# Single replacements in an antibody Fv against a bacterial cofactor biosynthesis protein

The starting design was an antibody Fv modelled against a bacterial dinitrogenase iron-molybdenum cofactor biosynthesis domain-containing protein. It sat on a target strand and the neighbouring loops, mainly through CDR-H3 and the region around CDR-L2.

Target: MKICLPTEGKNGLSEVVHNHFGSAKYFTIYDTSLKLIEIIKNDNEHHEHGSCNPVGSISKYNIDAIMTNGMGRRAVQKLNDDGIKVYLLDGNTVNEAIKNFETNKLTELTSENACGGHGCH

Starting design: VH: QVQLQQSGAELVKPGASVKISCKASGVSSNGYADNWVKQRPGKGLEWIGQINLGNGKTNYNGKFKGKATLTADKSSSTAYMQLSSLSSEDSAVYFCARSPAYTEFIVLVYWGQGTSVTVSS VL: DIQMTQTTSSLSASLGDRVTISCRASQDIEKFLNWYQQKPDGTVKLLIYYADLHISGVPSRFSGSGSGTDYSLTISNLEQEDIATYFCQQAEELPVTFGGGTKLEIK

Predicted starting complex, target first:
């Protein structure tokens, strides 16, 4: 299983997770089978209008799940349609987020429990 | 146990082509990329290119564009490299090596046993 | 392309010794540096990735360090099975490139 974390840089396990998935400069991918991380650049890092396309950012990397601090219902649905699960991010660093994931303490976002505001659709 | 099994040694004439296979067992190819590496005595190791096993997208070392062609068969978990217009400079051991993600920040986690190619007249 | 230099092409040491293998990049590679071991039979495996990260199953006597342009692989308490050639590889930019290798022999 491959889990994509948005990161501010490329410092690996000690790197700070980024709050905004689509605007993160890098992604750190955790492979749960290998217990190994890999780092990729976010091709869409220059989104300045709050219009993030998380599917377009990761579609070419065969990701099974992402972590985020929050996401609109429509974006969650698009990811779920592509077979990608969405979890609420918990932790300040990559290492903390991975540990919290492996203890099964994370909340999965679905189209039913994602952002319920008018702007989420 | 993950294994990359390469096809056997090749003895070929100048100007011919050769196709080397790399078959994975014990791991899904989903999300992985296969890389190819050339080893000649005295020239060290050279990265030839990589292929995304999920969608067939490739990156090549510019030194090998027109020399090497990478393909993959997702259903058989087999990657291929074809070398064309062979010359004595192409005599080498060729490795396939698998990275967990298709990325420029390449980590070669699994290695095949190598395939010897000898170009002689 | 980024050039990787391993200035020591071969190295002899005794069982139980501690050795350090050096690798220098032609520019800052920001810890995107991997180490591989090639045994005399030609088999290759990953030892250390992203400068200092361990892969499962690699003995703890192998350690990586460095930053910027200068990196090292340290092997403590040398064992007979450590007879191999060690390659560094930068993963900062394509094409990824390798050092020339350091052959370790046990005397």
């Amino acid at each position: 299983m491959k889990i994509c974390l948005p990161t501010e840089g490329k410092n690996g396990l000690s790197e700070v997770v980024h709050n905004h998935f689509g605007s993160a400069k890098y992604f750190t991918i955790y492979d749960t089978s290998l217990k190994l991380i890999e780092i990729i650049k976010n091709d869409n890092e220059h989104h300045e209008h709050g219009s993030c396309n998380p599917v377009g950012s990761i579609s070419k990397y065969n990701i099974d799940a992402i972590m985020t601090n929050g996401m609109g219902r429509r974006a969650v649905q698009k990811l779920n349609d592509d077979g990608i699960k969405v979890y609420l991010l918990d932790g300040n660093t990559v290492n903390e987020a991975i540990k919290n994931f492996e203890t099964n303490k994370l909340t999965e976002l679905t189209s039913e429990n994602a952002c319920g505001g008018h702007g989420c659709h | 146990q993950v294994q990359l099994q390469q096809s056997g040694a090749e003895l070929v004439k100048p100007g011919a082509s050769v196709k080397i296979s790399c078959k994975a067992s014990g791991v899904s190819s989903n999300g992985y990329a296969d890389n190819w590496v050339k080893q000649r005595p005295g020239k060290g190791l050279e990265w030839i290119g990589q292929i995304n096993l999920g969608n067939g997208k490739t990156n090549y070392n510019g030194k090998f564009k027109g020399k090497a062609t990478l393909t993959a068969d997702k259903s058989s978990s087999t990657a291929y490299m074809q070398l064309s217009s062979l010359s004595s400079e192409d005599s080498a051991v060729y490795f396939c090596a698998r990275s967990p993600a298709y990325t420029e920040f390449i980590v070669l986690v699994y290695w095949g046993q190598g395939t010897s190619v000898t170009v002689s007249s | 392309d980024i050039q990787m230099t391993q200035t020591t092409s071969s190295l002899s040491a005794s069982l139980g010794d501690r050795v350090t293998i050096s690798c220098r990049a032609s520019q800052d590679i920001e810890k995107f540096l991997n180490w591989y071991q090639q045994k005399p039979d030609g088999t290759v495996k990953l030892l250390i990735y992203y400068a200092d990260l361990h892969i499962s199953g690699v003995p703890s006597r192998f350690s990586g360090s460095g930053s910027g342009t200068d990196y090292s692989l340290t092997i403590s308490n040398l064992e007979q099975e450590d007879i191999a050639t060690y390659f560094c590889q930068q993963a900062e930019e394509l094409p990824v490139t390798f050092g020339g290798g350091t052959k370790l022999e046990i005397k």

Numbering is sequential along each chain, not by an antibody scheme. All structures and outcomes here are computed predictions, and none was measured.

VH P100, A101, T103, F105 and Y110 lay along the target stretch from L34 to K41. VL Y49 and Y50 hydrogen-bonded to the backbone of target I37 and I39, while VL E30 and E92 formed salt bridges with target K10. Each mutant was made from, and compared with, the current lead.

## VH Y110R

VH Y110 in CDR-H3 rested against target L34. Arginine was predicted to be neutral and was not kept. It found no lasting partner, and VH P100 and A101 lost their backbone hydrogen bonds. New contacts may have compensated: VH Y102 reached target K60 and Y61, and VH V109 met target L36.

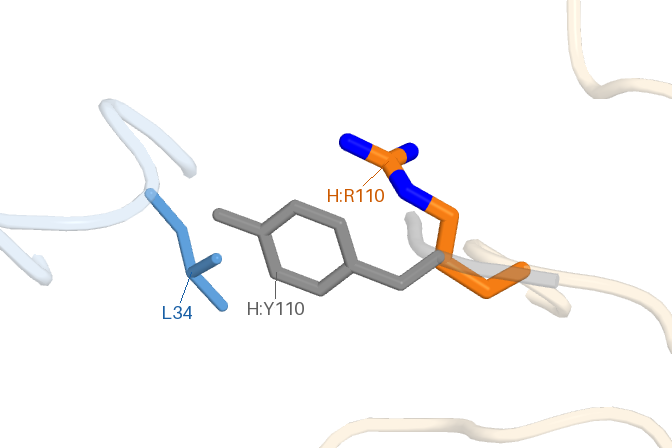
VH Y110R beside target L34, with the old side chain gray, the new one orange and target residues blue. These views use one predicted model apiece and draw its polar contacts as dashes; the description keeps to bonds found in a majority of the models.

## VH N30T

VH N30 in CDR-H1 only grazed target N62. With threonine, predicted affinity was about the same, and the current lead stood. The contact remained marginal, which probably explains the indifference.

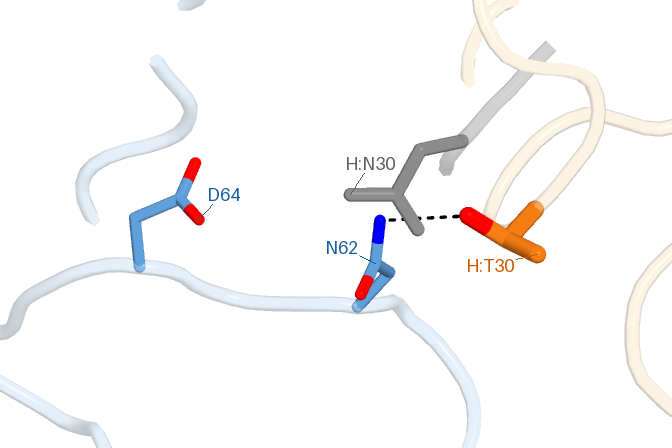
VH N30T with target N62 and D64.

## VH P100N

VH P100 in CDR-H3 lay against target L34 and E38, and its backbone hydrogen-bonded to target K2. The asparagine mutant was inferior by the score and was dropped. It could not be placed reliably on the target, so its contacts are unknown. Proline restricts the backbone and may have helped shape the loop.

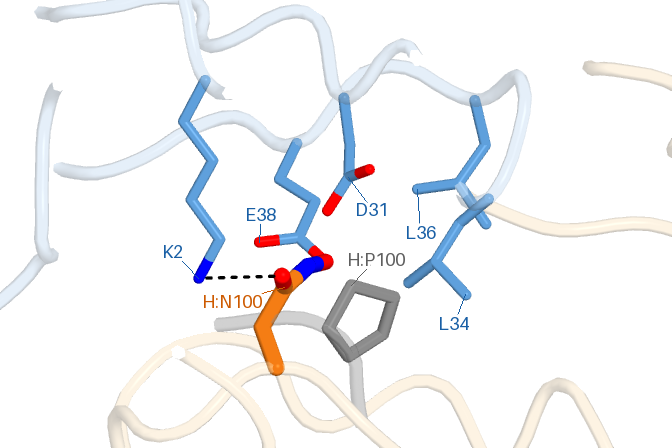
VH P100N with target K2, D31, L34, L36 and E38.

## VH L108F

VH L108 in CDR-H3 had no consistent contact with the target. Phenylalanine gave a predicted gain, and this mutant became the current lead.

The ring had no stable target contact either, but the pose shifted. VH Y102 settled against target I40, K60 and Y61, while the backbone hydrogen bonds of VH P100 and A101 were lost and VH T103 left target I40. The benefit was presumably indirect, perhaps from the larger side chain repositioning the loop.

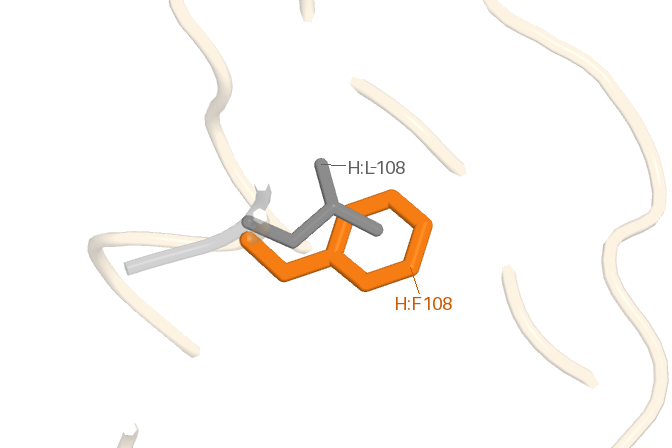
VH L108F, with no target residue near enough to draw.

## VL E92D

In the current lead, VL E92 in CDR-L3 only brushed target K10. Aspartate was predicted to be tolerated, without advantage, and was not adopted. The shorter acid lost that contact, which was apparently contributing little.

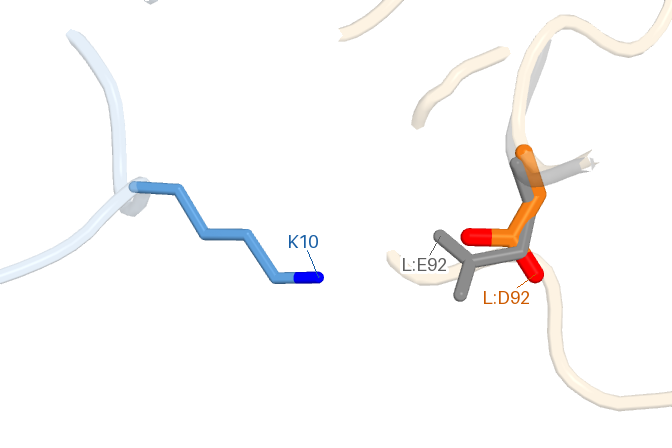
VL E92D with target K10.

## VH P100K

VH P100 now leaned on target E38 alone. Lysine brought a predicted loss, so proline stayed.

The lysine formed a salt bridge with target D31 and touched L36 and E38, but came near the like charge of target K2. VH Y102 also left target I40, and VL S56 lost a hydrogen bond to the backbone of target S33. Repulsion may have contributed, although losing proline's rigidity would account for both replacements here.

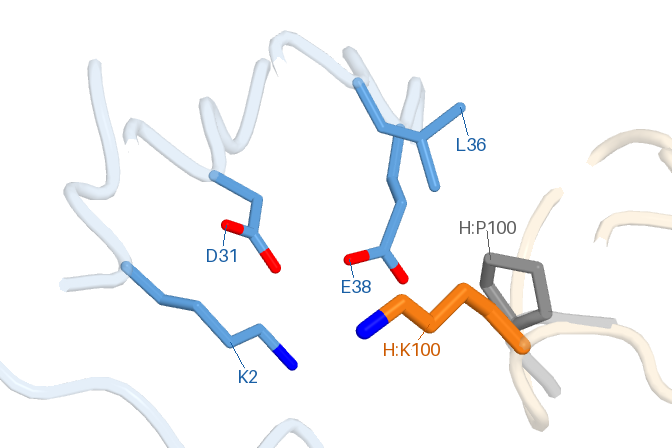
VH P100K with target K2, D31, L36 and E38.

## VL L53W

VL L53 in CDR-L2 covered target L13 and I37. The tryptophan mutant was level by the score, and leucine was retained. The larger ring kept both contacts and added target G12, suggesting that leucine already supplied the useful hydrophobic packing.

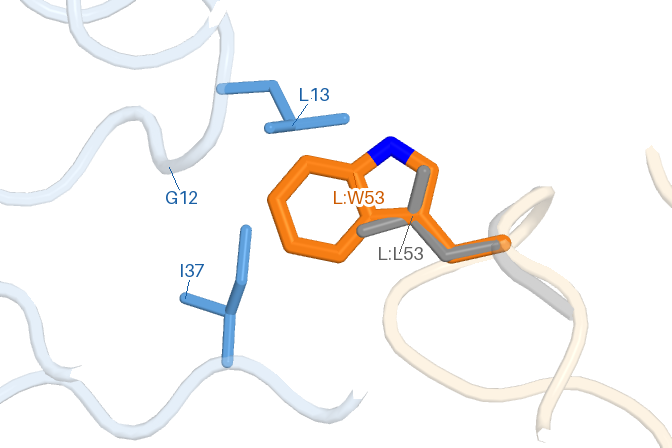
VL L53W with target G12, L13 and I37.

## VH T103S

VH T103 in CDR-H3 touched target E38 and hydrogen-bonded to the backbone of target I39. Serine was predicted to be beneficial and joined VH L108F in the current lead. It retains threonine's hydroxyl without the methyl group, and it made the same contacts, so these do not explain the gain.

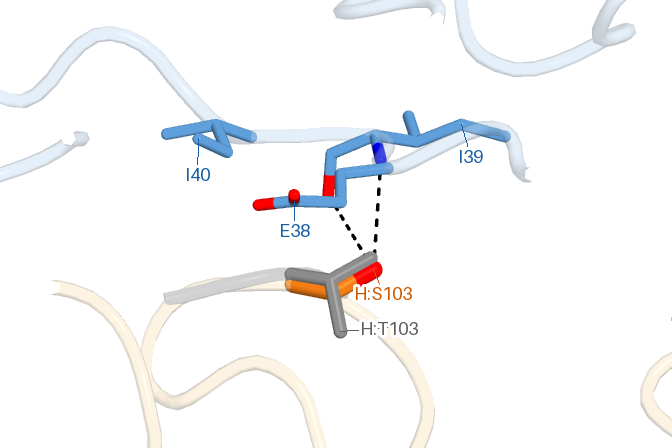
VH T103S with target E38, I39 and I40.

## VH V109W

VH V109 in CDR-H3 sat against target L36. Predicted affinity decreased sharply with tryptophan, and the mutant was discarded. No dependable pose emerged. A plausible reading is that the bulky ring could not fit a space suited to valine.

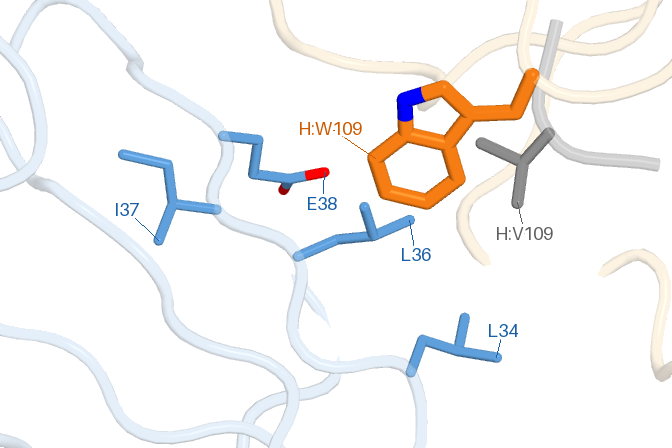
VH V109W with target L34, L36, I37 and E38.

## VL I55Y

VL I55 in CDR-L2 contacted both target L34 and L36. Tyrosine was predicted to be strongly damaging and was not carried forward. It kept the L34 contact but lost L36. The paired leucines probably suit a branched aliphatic side chain better than a long, flat one with a polar tip.

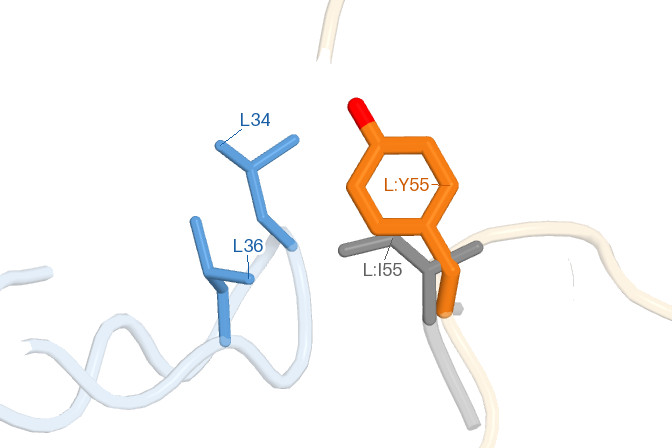
VL I55Y with target L34 and L36.

## VH F105L

VH F105 in CDR-H3 had initially touched target I39, I40 and K41, but had no persistent contact in the current lead. Predicted affinity increased with leucine, and the replacement was kept.

Leucine lightly touched target I37 and I39, and VL E30 regained its salt bridge with target K10. The smaller hydrophobic side chain may have fitted more easily beside the strand, though such faint contact is thin evidence.

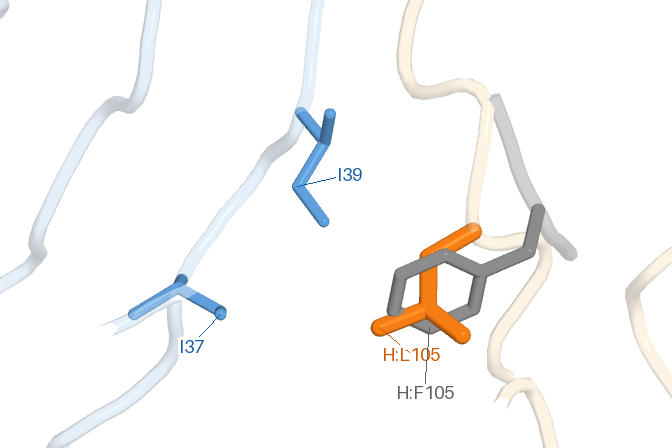
VH F105L with target I37 and I39.

## VH L105N

The new VH L105 just reached target I37 and I39. Asparagine produced a large predicted loss, so leucine remained.

Asparagine made no stable contact, VL Y49 lost its packing against target K35, and VL L53 lost target I37. Since the two side chains are similar in size, polarity beside a hydrophobic surface was the likelier problem.

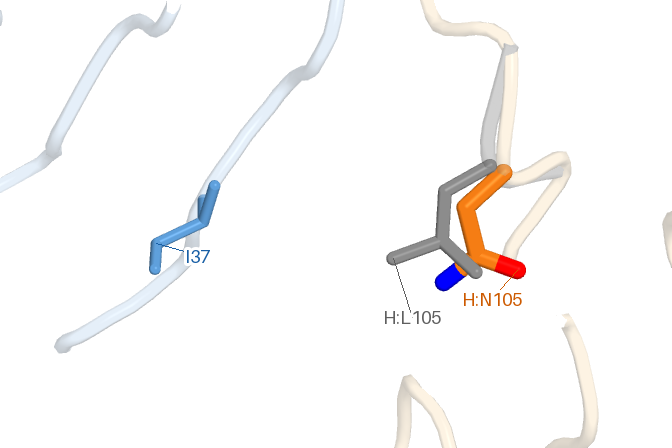
VH L105N with target I37.

## VH A33S

VH A33 in CDR-H1 did not consistently touch the target. Serine was predicted to be neutral, leaving the current lead unchanged. The added hydroxyl found no target partner, probably because it lay outside the interface.

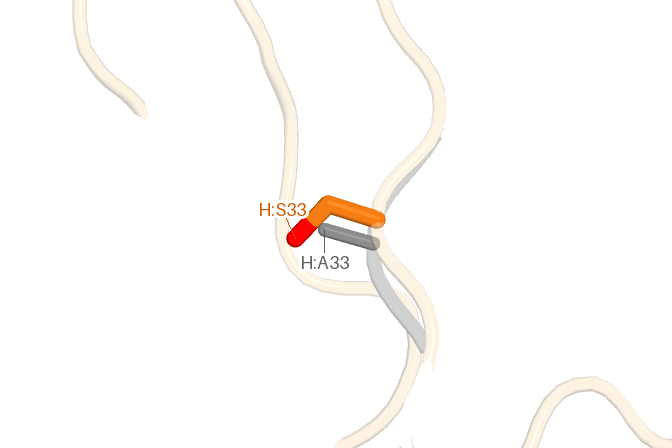
VH A33S, with no target residue within drawing range.

## VL H54S

VL H54 in CDR-L2 made glancing contact with target K35. Serine left predicted affinity essentially unchanged and was not taken up. Its own contact was equally faint, and VL S56 took over packing against K35 from VL Y49, possibly an even trade.

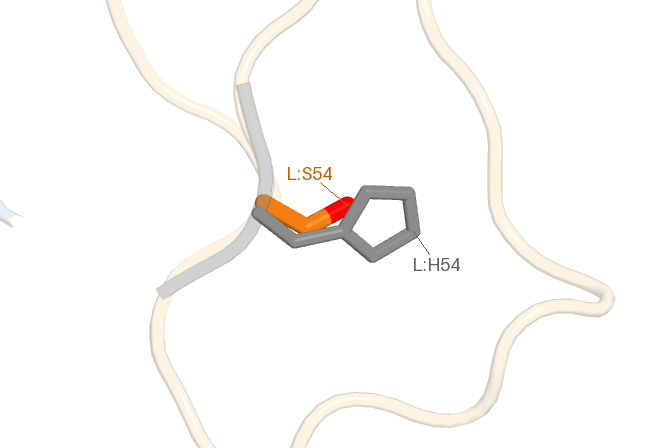
VL H54S, with no target residue close enough to show.

## The resulting design and what the target favors

The best design carried VH T103S+F105L+L108F. It was far superior to the start by the score, and its interface was predicted with moderate confidence.

Final design: VH: QVQLQQSGAELVKPGASVKISCKASGVSSNGYADNWVKQRPGKGLEWIGQINLGNGKTNYNGKFKGKATLTADKSSSTAYMQLSSLSSEDSAVYFCARSPAYSELIVFVYWGQGTSVTVSS VL: DIQMTQTTSSLSASLGDRVTISCRASQDIEKFLNWYQQKPDGTVKLLIYYADLHISGVPSRFSGSGSGTDYSLTISNLEQEDIATYFCQQAEELPVTFGGGTKLEIK

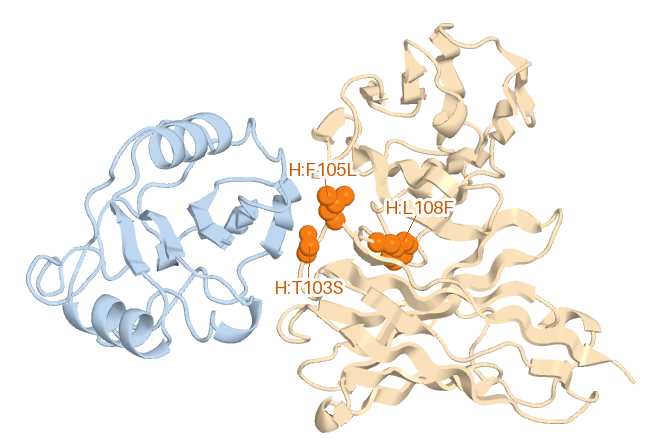
The final complex, with the target pale blue, the binder pale orange and side chains that differ from the start as orange spheres.

The predictions favor a binder that covers the target's hydrophobic side chains while hydrogen-bonding to the adjacent backbone. VH V109 and Y110 and VL Y49, L53 and I55 covered the patch formed by target L13, L34, L36 and I37. VH S103 and E104 bonded to the backbone of target I39, with further bonds to the target backbone from VL Y49, Y50 and S56. On the flanks, the aromatic VH Y102 met target I40, K60 and Y61, and the acidic VL E30 and E92 paired with target K10.

Within CDR-H3, the predictions favor proline at VH 100, a small hydroxyl side chain at 103, an aliphatic one at 105 and phenylalanine at 108. Positions 105 and 108 mattered despite little or no direct contact. The predictions argue against replacing VH P100, putting a polar residue at VH 105, or placing large aromatics at VH 109 and VL 55, where compact, branched side chains faced target L36.